# Fitting a minibinder to a TIGR02265 family protein

The surface covered by the binder is a largely helical face of a TIGR02265 family protein from Myxococcota, where aromatic and aliphatic side chains lie beside several arginines. The binder is a 64-residue chain with three helices. All structures and binding changes here are computed from modelled interfaces, not measured.

Target sequence, possibly one domain of the protein: MTAGEVQVRGIAFANLLEATRDLCGPEVAEALRGALGGAAGADVRADTLRTMGWYPVADLREAYVFLCAHVGDPELPRSIGRYGLSRHLPAYWRMFLRALSPGFILRRAGTVLRRYFLGAEVEVLEHWKGRARMRVWGLRGFDANLWADFHGAVIGALEAGGAQDVEIEARDGGQGDAHHAELAVRWREE

Starting binder: MPLSDANSEEQKAKDRAIAAIGLRFLRRFIERSKGKMNPVDGTNLAMLFADDEEEFEEVVAARR

Backbone model:
């Protein structure tokens, strides 16, 4: 593996394929399945993907490169990240999520980041009504697409909990090939 | 502009209690209603609700 780059849980590839099928259609999802490289691609095609196992982040990075080029939509990684918990849950799970405070959801989005990416660290620096600031680091191997996916995932998680008009500002890092981010998150509660 | 919510610690305790309830329902739902919840969604919910890694792994291992 590339020294120093994070690894990603295999479930990320199952999530990606499912979101791609739902957002782009089954033909695009099949194209992605066929084009996936590395150990993750091999395991997906052999139906032996270890959803709790670790794969090189490069496999996910290259999957997004293919997908964005194939579909021609530069916003797709953000849409896929946002798709997570936000669109297909039975109503009673959404009721549970809406009972949780947005601050809890945001802190758990940070915990989810650590569970998805081996080597990732996160800290919610402050939280108050409709606003939060968080710091993430150790994300060696991230690129613009993976950052967009992460930004989408934060938005989707907060939306699942009922937040509206969610905005994320990368006050430092959080784009390009940065390994860290300082993010300001704002939302409206109702 | 407040630095933090004045009820932060009490709210955290309430959130943890709700999440624990959600996790128990998730375990039961995965066990009893296979096919009604996408296994990927079940894992993603466990990622959110589980308090620690052992709890997370227990839920997603599909055995209690």
């Amino acid at each position: 593996m590339t020294a120093g780059e994070v690894q990603v849980r295999g479930i990320a590839f199952a999530n990606l394929l499912e979101a791609t099928r739902d957002l782009c259609g089954p033909e695009v999802a099949e194209a992605l399945r066929g084009a996936l490289g590395g150990a993750a691609g091999a395991d997906v095609r052999a139906d032996t993907l270890r959803t709790m196992g670790w794969y090189p982040v490069a496999d996910l990075r290259e999957a997004y490169v293919f997908l964005c080029a194939h579909v021609g939509d530069p916003e797709l990684p953000r849409s896929i990240g946002r798709y997570g918990l936000s669109r297909h849950l039975p109503a009673y799970w959404r009721m549970f999520l809406r009972a949780l405070s947005p601050g809890f959801i945001l802190r758990r989005a940070g915990t989810v980041l650590r569970r998805y990416f081996l080597g990732a660290e996160v800290e919610v620096l402050e939280h108050w009504k409709g606003r939060a600031r968080m710091r993430v680091w150790g994300l060696r191997g991230f690129d613009a697409n993976l950052w967009a996916d992460f930004h989408g995932a934060v938005i989707g998680a907060l939306e699942a909990g009922g937040a509206q008009d969610v905005e994320i500002e990368a006050r430092d890092g959080g784009q390009g090939d940065a390994h860290h981010a300082e993010l300001a998150v704002r939302w409206r509660e109702e | 502009m407040p630095l933090s919510d004045a009820n932060s610690e009490e709210q955290k305790a309430k959130d943890r209690a709700i999440a624990a309830i959600g996790l128990r329902f998730l375990r039961r739902f995965i066990e009893r209603s296979k096919g009604k919840m996408n296994p990927v969604d079940g894992t993603n919910l466990a990622m959110l609700f589980a308090d620690d890694e052992e709890e997370f792994e227990e839920v997603v291992a599909a055995r209690r």

At the outset, binder helix 1 runs along target Y92, W93, F96, L100 and F104. Helix 2 reaches target I11, N15 and Y116, the following loop meets target R108 and R115, and helix 3 rests against target M52. Each mutant is made from the running best, initially this starting design, and compared with it. Mutations always refer to the binder.

## 1. D15→P and F25→H

Both positions lie in helix 1. D15 contacts target L100 and F104 and hydrogen bonds to target S101, while F25 rests on target F96.

Predicted affinity is essentially unchanged, and the mutations are not kept. P15 touches target R107 instead, and H25 retains the F96 contact while hydrogen bonding to target Y92. The original bonds to S101 seem dispensable, or else the new contacts offset their loss.

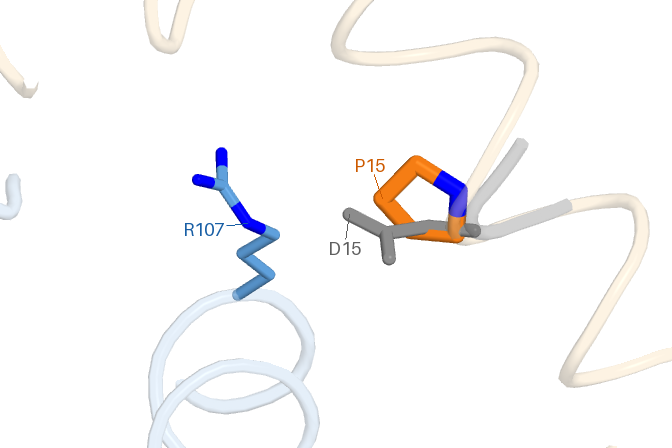
D15→P near target R107, with the old binder laid onto the new pose, the old side chain in gray, the new one in orange and target residues in blue. Dashes in these pictures mark polar contacts in a single prediction; the text counts only contacts that most of the models share.

## 2. M1→Y, L3→V and G22→A

In the N-terminal tail, M1 grazes target W128 and L3 brushes target E126, H127 and W128. G22, in helix 1, only just reaches target W93 and F96.

The mutant leaves predicted binding about level and is set aside. Neither Y1 nor V3 holds a steady contact, while A22 settles against target F96. The tail's light contacts probably contribute little.

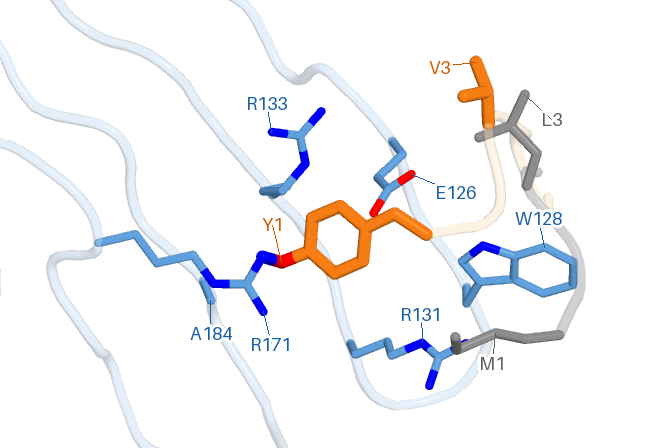
L3→V and M1→Y, with target residues including E126, W128 and R131.

## 3. D15→K, R16→A and E53→I

D15 sits against target L100, S101 and F104, whereas its neighbor R16 has no lasting partner. E53, in helix 3, forms salt bridges with target R9 and R115.

This combination is predicted to weaken binding and is dropped. No reliable pose emerges, so the new contacts are unknown. Removing two carboxylates and adding a lysine may suit this arginine-rich surface poorly, but no single mutation can be blamed.

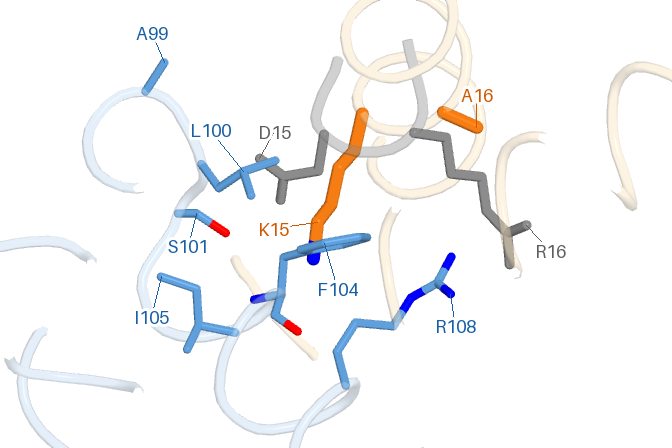
D15→K and R16→A laid onto the earlier design's pose, near target L100, S101, F104 and R108.

## 4. G22→A

The helix 1 glycine, which skims target W93 and F96, is now mutated alone.

Predicted affinity stays about the same, so glycine remains. The added methyl group meets target F96, and the binder's tail picks up contacts with target S101, H127 and W128. There appears to be room for alanine, but additional contacts need not mean a better design.

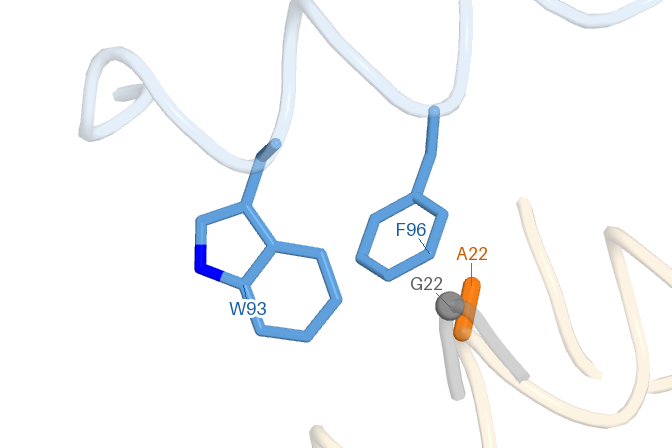
G22→A beside target W93 and F96.

## 5. D15→Y and A50→G

D15 hydrogen bonds to target S101. A50, in the loop after helix 2, uses its backbone to hydrogen bond with target R108 and R115.

Predicted affinity is lower, and the pair is discarded. The model cannot place this mutant with confidence. Tyrosine may crowd the surface around target L100 and F104, or glycine may loosen a loop that must hold its backbone toward the arginines.

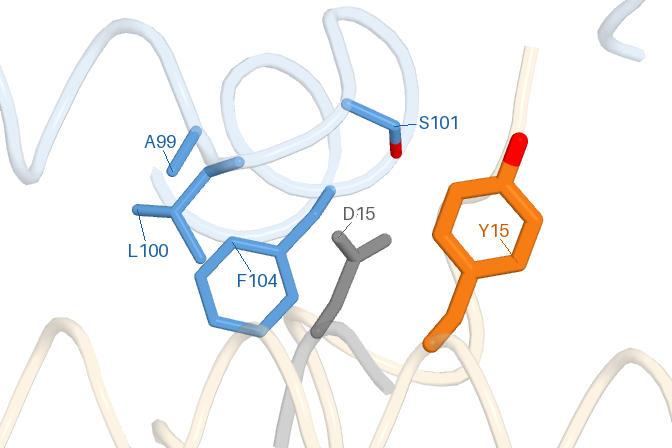
D15→Y laid onto the earlier design's pose, near target A99, L100, S101 and F104.

## 6. D15→M, D52→W and V60→Y

D15 is replaced again at the target S101 site. The loop residue D52 lightly touches target R115, and V60 in helix 3 leans on target M52.

Together these are predicted to weaken binding, and the starting design stays. The pose is uncertain, though all three replacements add bulk and two remove negative charge. Long side chains at position 15 coincide with losses while compact proline does not, but other mutations accompany each.

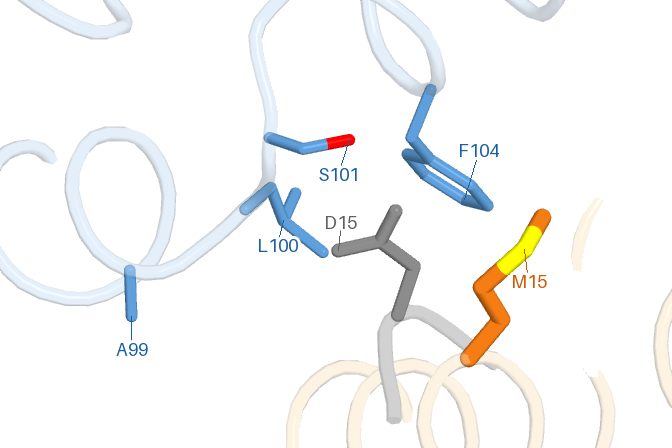
D15→M laid onto the earlier design's pose, near target A99, L100, S101 and F104.

## 7. G22→K

A long, charged side chain replaces the glycine lying just off target W93 and F96.

The mutation is predicted to weaken binding and is not retained. No dependable pose is found. Since alanine is tolerated, the likely trouble is lysine's size or charge where helix 1 closely approaches an aromatic surface.

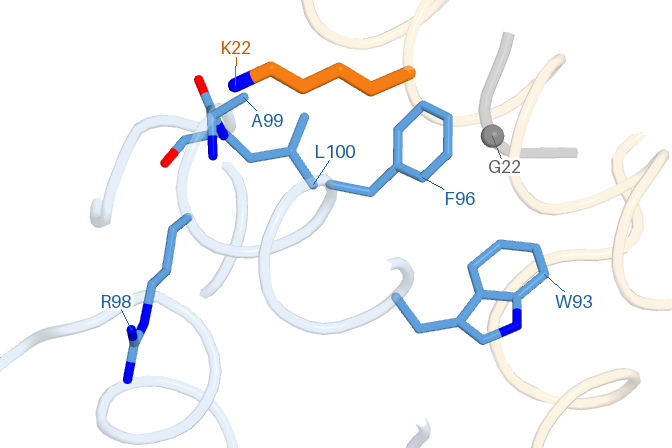
G22→K laid onto the earlier design's pose, near target W93, F96, R98 and L100.

## 8. N44→Y

N44, in helix 2, hydrogen bonds to target N15 and Y116.

Predicted affinity is much higher, and this mutant becomes the running best. Y44 preserves a hydrogen bond to target Y116 while its ring nestles among target I11, N15, G84, L85 and Y116. Tyrosine probably fills space that asparagine leaves open, burying nonpolar surface while still offering a polar group. Elsewhere, binder F29 gains contact with target P90 and W93, and binder D51 loses its salt bridge to target R108.

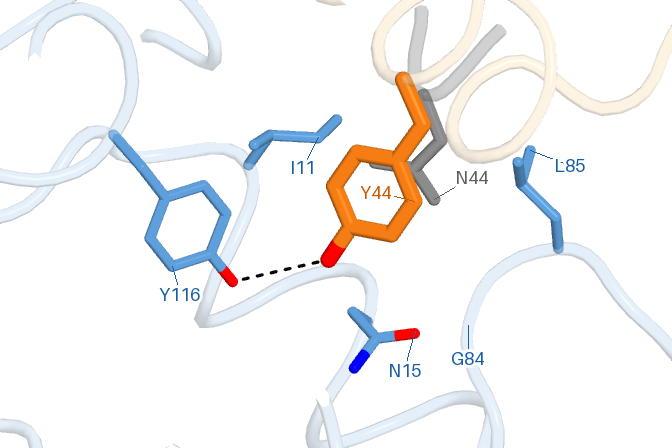
N44→Y among target I11, N15, G84, L85 and Y116.

## 9. A46→D, L48→W and F49→E

All three lie in helix 2. A46 grazes target R115, and L48 contacts target F104, R108 and V112. F49 sits among target W93, F96, L100 and F104.

The set is predicted to weaken binding and is left behind. The binder shifts, with D46 meeting target M52 and W48 reaching target W93 and A109 while keeping R108 and V112. E49 gives up the hydrophobic cluster and merely brushes target R108. Exchanging a well-enclosed ring for a charge is a plausible cause, although tryptophan's bulk could also displace the helix.

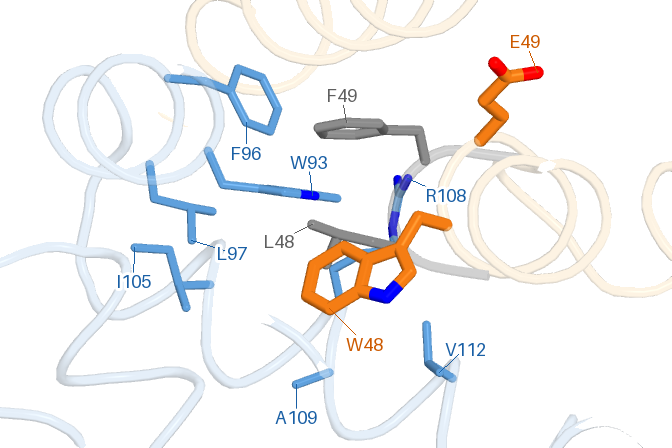
L48→W and F49→E, with target residues including W93, F96, R108 and V112.

## 10. Q11→S, M47→D and A50→E

Q11, in helix 1, touches target R107. M47, in helix 2, lies against target R9, R115 and Y116, and its backbone bonds to R115. The backbone of A50 bonds to target R108 and R115.

Predicted affinity falls sharply, so the running best stands. Without a trustworthy pose, the cause is uncertain. Nearby arginines evidently do not guarantee that acidic residues help: aspartate may be too short and polar to replace methionine's packing, and glutamate may disturb the loop.

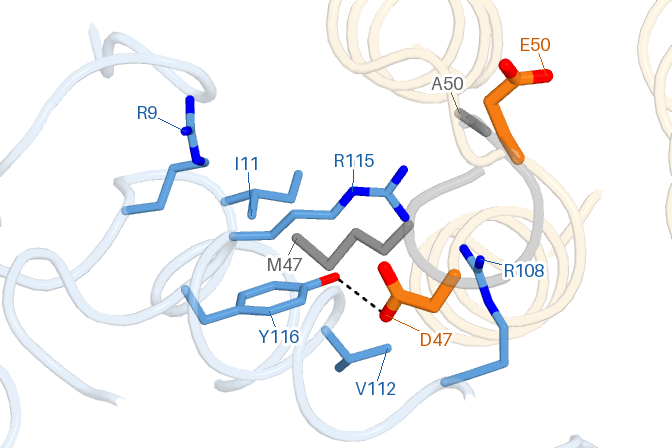
M47→D and A50→E, with target residues including R9, R108, R115 and Y116.

## 11. I18→Y, T43→W and M47→W

I18 in helix 1 contacts target F104. In helix 2, T43 touches target I11, and M47 meets target R9, R115 and Y116.

These larger side chains are predicted to weaken binding and are not adopted. Y18 adds target L100, W43 adds target T51 and M52, and W47 adds target I11 and V112. However, binder Y44 loses both its packing and its hydrogen bond with target Y116. The neighboring tryptophans may crowd the tyrosine out of its favored position.

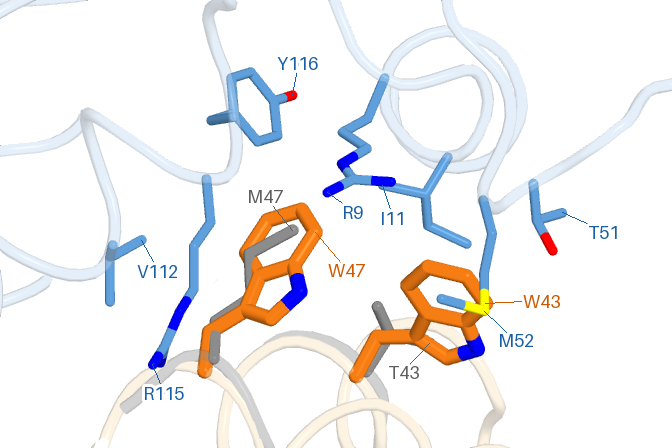
M47→W and T43→W, with target residues including R9, I11, M52 and Y116.

## 12. F25→M and E57→F

F25 lies across target W93 and F96, while E57 in helix 3 touches target M52.

Predicted binding changes little, and neither mutation is carried forward. M25 covers target Y92, W93 and F96, and F57 stays against target M52. Position 25 apparently accepts a flexible nonpolar chain in place of a ring.

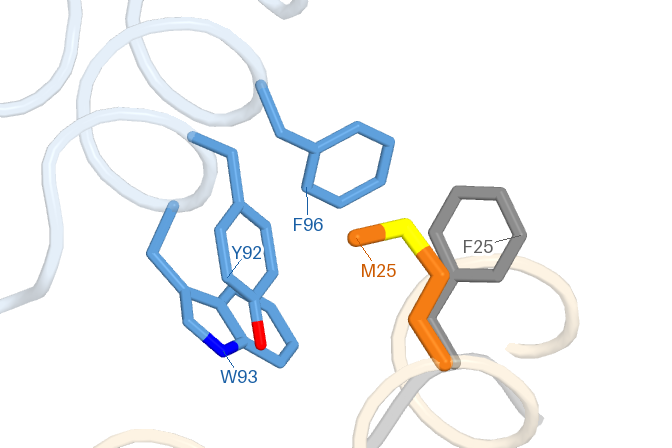
F25→M against target Y92, W93 and F96.

## 13. M1→I and L26→P

M1 rests on target W128, and L26 in helix 1 rests on target W93.

The pair is predicted to weaken binding greatly and is rejected. The model finds no convincing arrangement. Proline is the likelier culprit, since it removes a backbone hydrogen bond donor and can kink the helix facing W93. Position 1 has already tolerated tyrosine, although neither mutation here is tested alone.

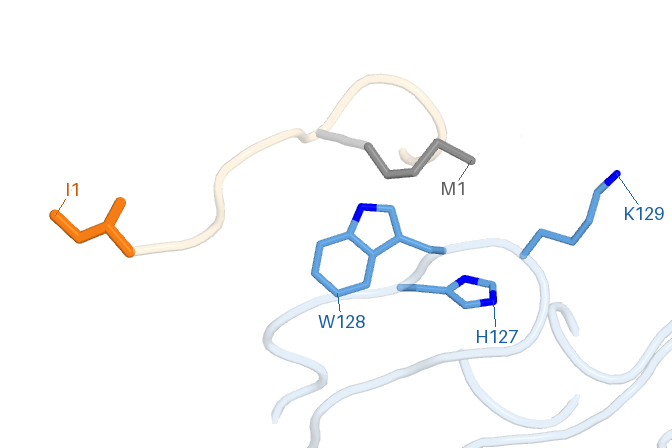
M1→I laid onto the earlier design's pose, near target H127, W128 and K129.

## 14. D41→S and D51→K

D41, in helix 2, lies against target L85 and L89. The loop residue D51 makes only glancing contact with target R115.

Predicted affinity is higher, and both mutations join Y44 in the running best. S41 hydrogen bonds to the backbone of target L85 and keeps the L89 contact. K51 remains marginal, and binder E53 loses its salt bridge to target R115. A small neutral hydroxyl probably suits the leucines better than a carboxylate does, but the two mutations' effects cannot be separated.

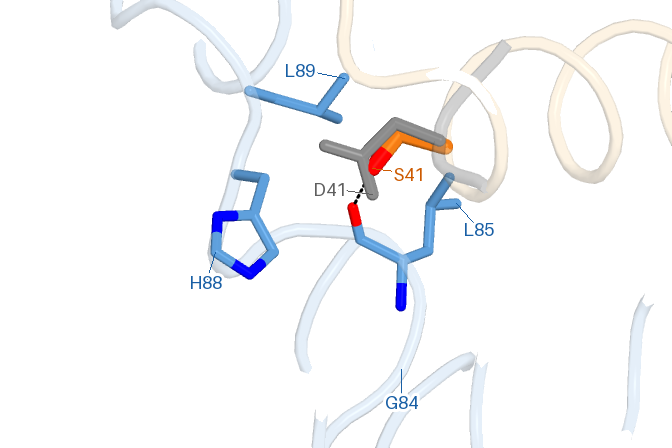
D41→S beside target G84, L85, H88 and L89.

## 15. F25→W

In the running best, F25 spans target Y92, W93 and F96.

The predicted effect on binding is negligible, so phenylalanine stays. W25 touches the same residues, while binder S41 loses its contacts with target L85 and L89. Taken with histidine and methionine, this suggests that position 25 is permissive and gains little from extra size.

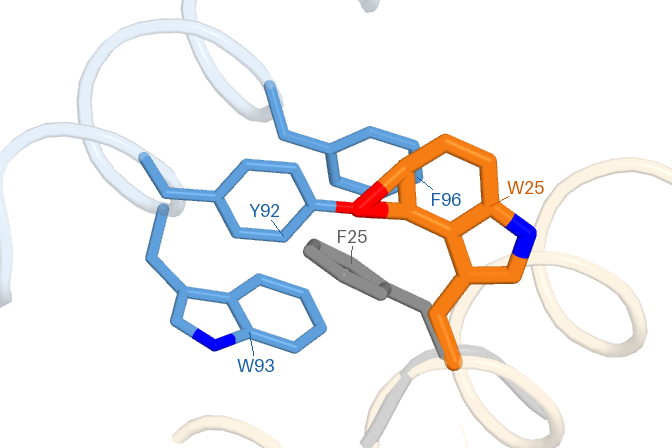
F25→W against target Y92, W93 and F96.

## 16. A50→S, F56→I and E57→R

The backbone of A50 bonds to target R108 and R115. In helix 3, F56 contacts target M52 and R115, and E57 touches target M52.

The combination is predicted to strengthen binding and becomes the running best. S50 and I56 preserve their predecessors' contacts. R57 adds a hydrogen bond to the backbone of target M52, despite approaching the like charge of target R9. Binder K51 also takes over a backbone bond to target R115 from binder D52. Better seating of the loop and helix 3 may explain the gain, but no mutation earns individual credit.

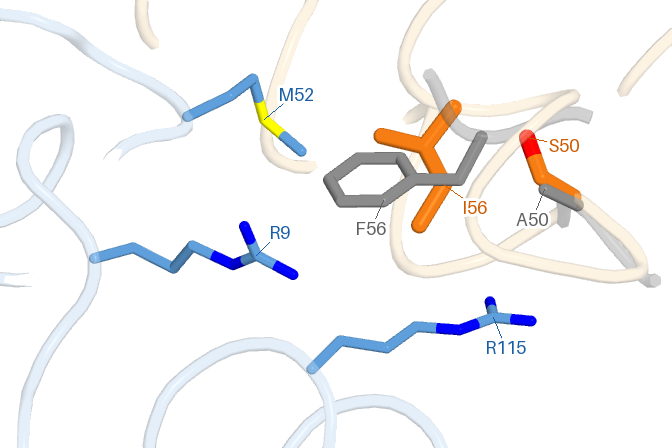
F56→I and A50→S near target R9, M52 and R115.

## The resulting design

The overall best is mutant 16, which carries D41→S, N44→Y, A50→S, D51→K, F56→I and E57→R. Its interface is confidently modelled, and its predicted affinity is far higher than that of the starting binder.

Final sequence: MPLSDANSEEQKAKDRAIAAIGLRFLRRFIERSKGKMNPVSGTYLAMLFSKDEEEIREVVAARR

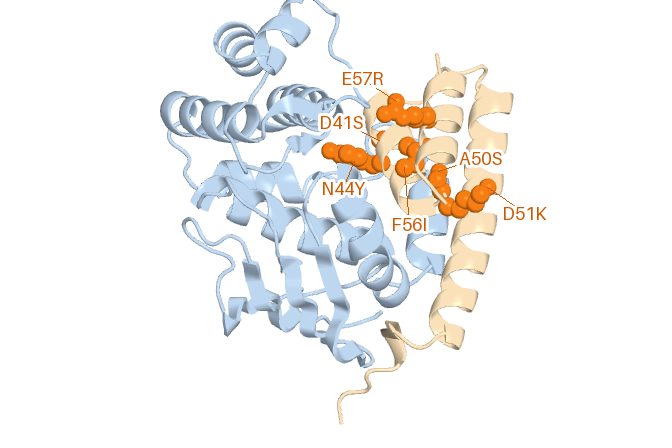
The whole final complex, with the target in pale blue, the binder in pale orange and side chains that differ from the start as orange spheres.

## What this target wants from a binder

The predictions most clearly favor tyrosine at binder position 44, packed among target I11, N15 and L85 and hydrogen bonded to target Y116. Around it, they favor a small neutral polar residue at 41 and methionine at 47. Binder F25, L26, F29, L45 and F49 supply nonpolar cover for the target's aromatic patch around W93 and F96, with latitude at 25.

The favored designs present the backbone of binder residues 47, 48, 50 and 51 to target R108 and R115, with alanine or serine at 50. Binder D15 and E53 pair with target R107 and R9, while I56, R57 and V60 cover target M52.

The predictions disfavor lysine at binder position 22, where glycine or alanine fits. Less certainly, because these mutations come in groups, they disfavor long side chains at 15, proline at 26, acidic residues at 47, 49 and 50, and tryptophans crowded around Y44.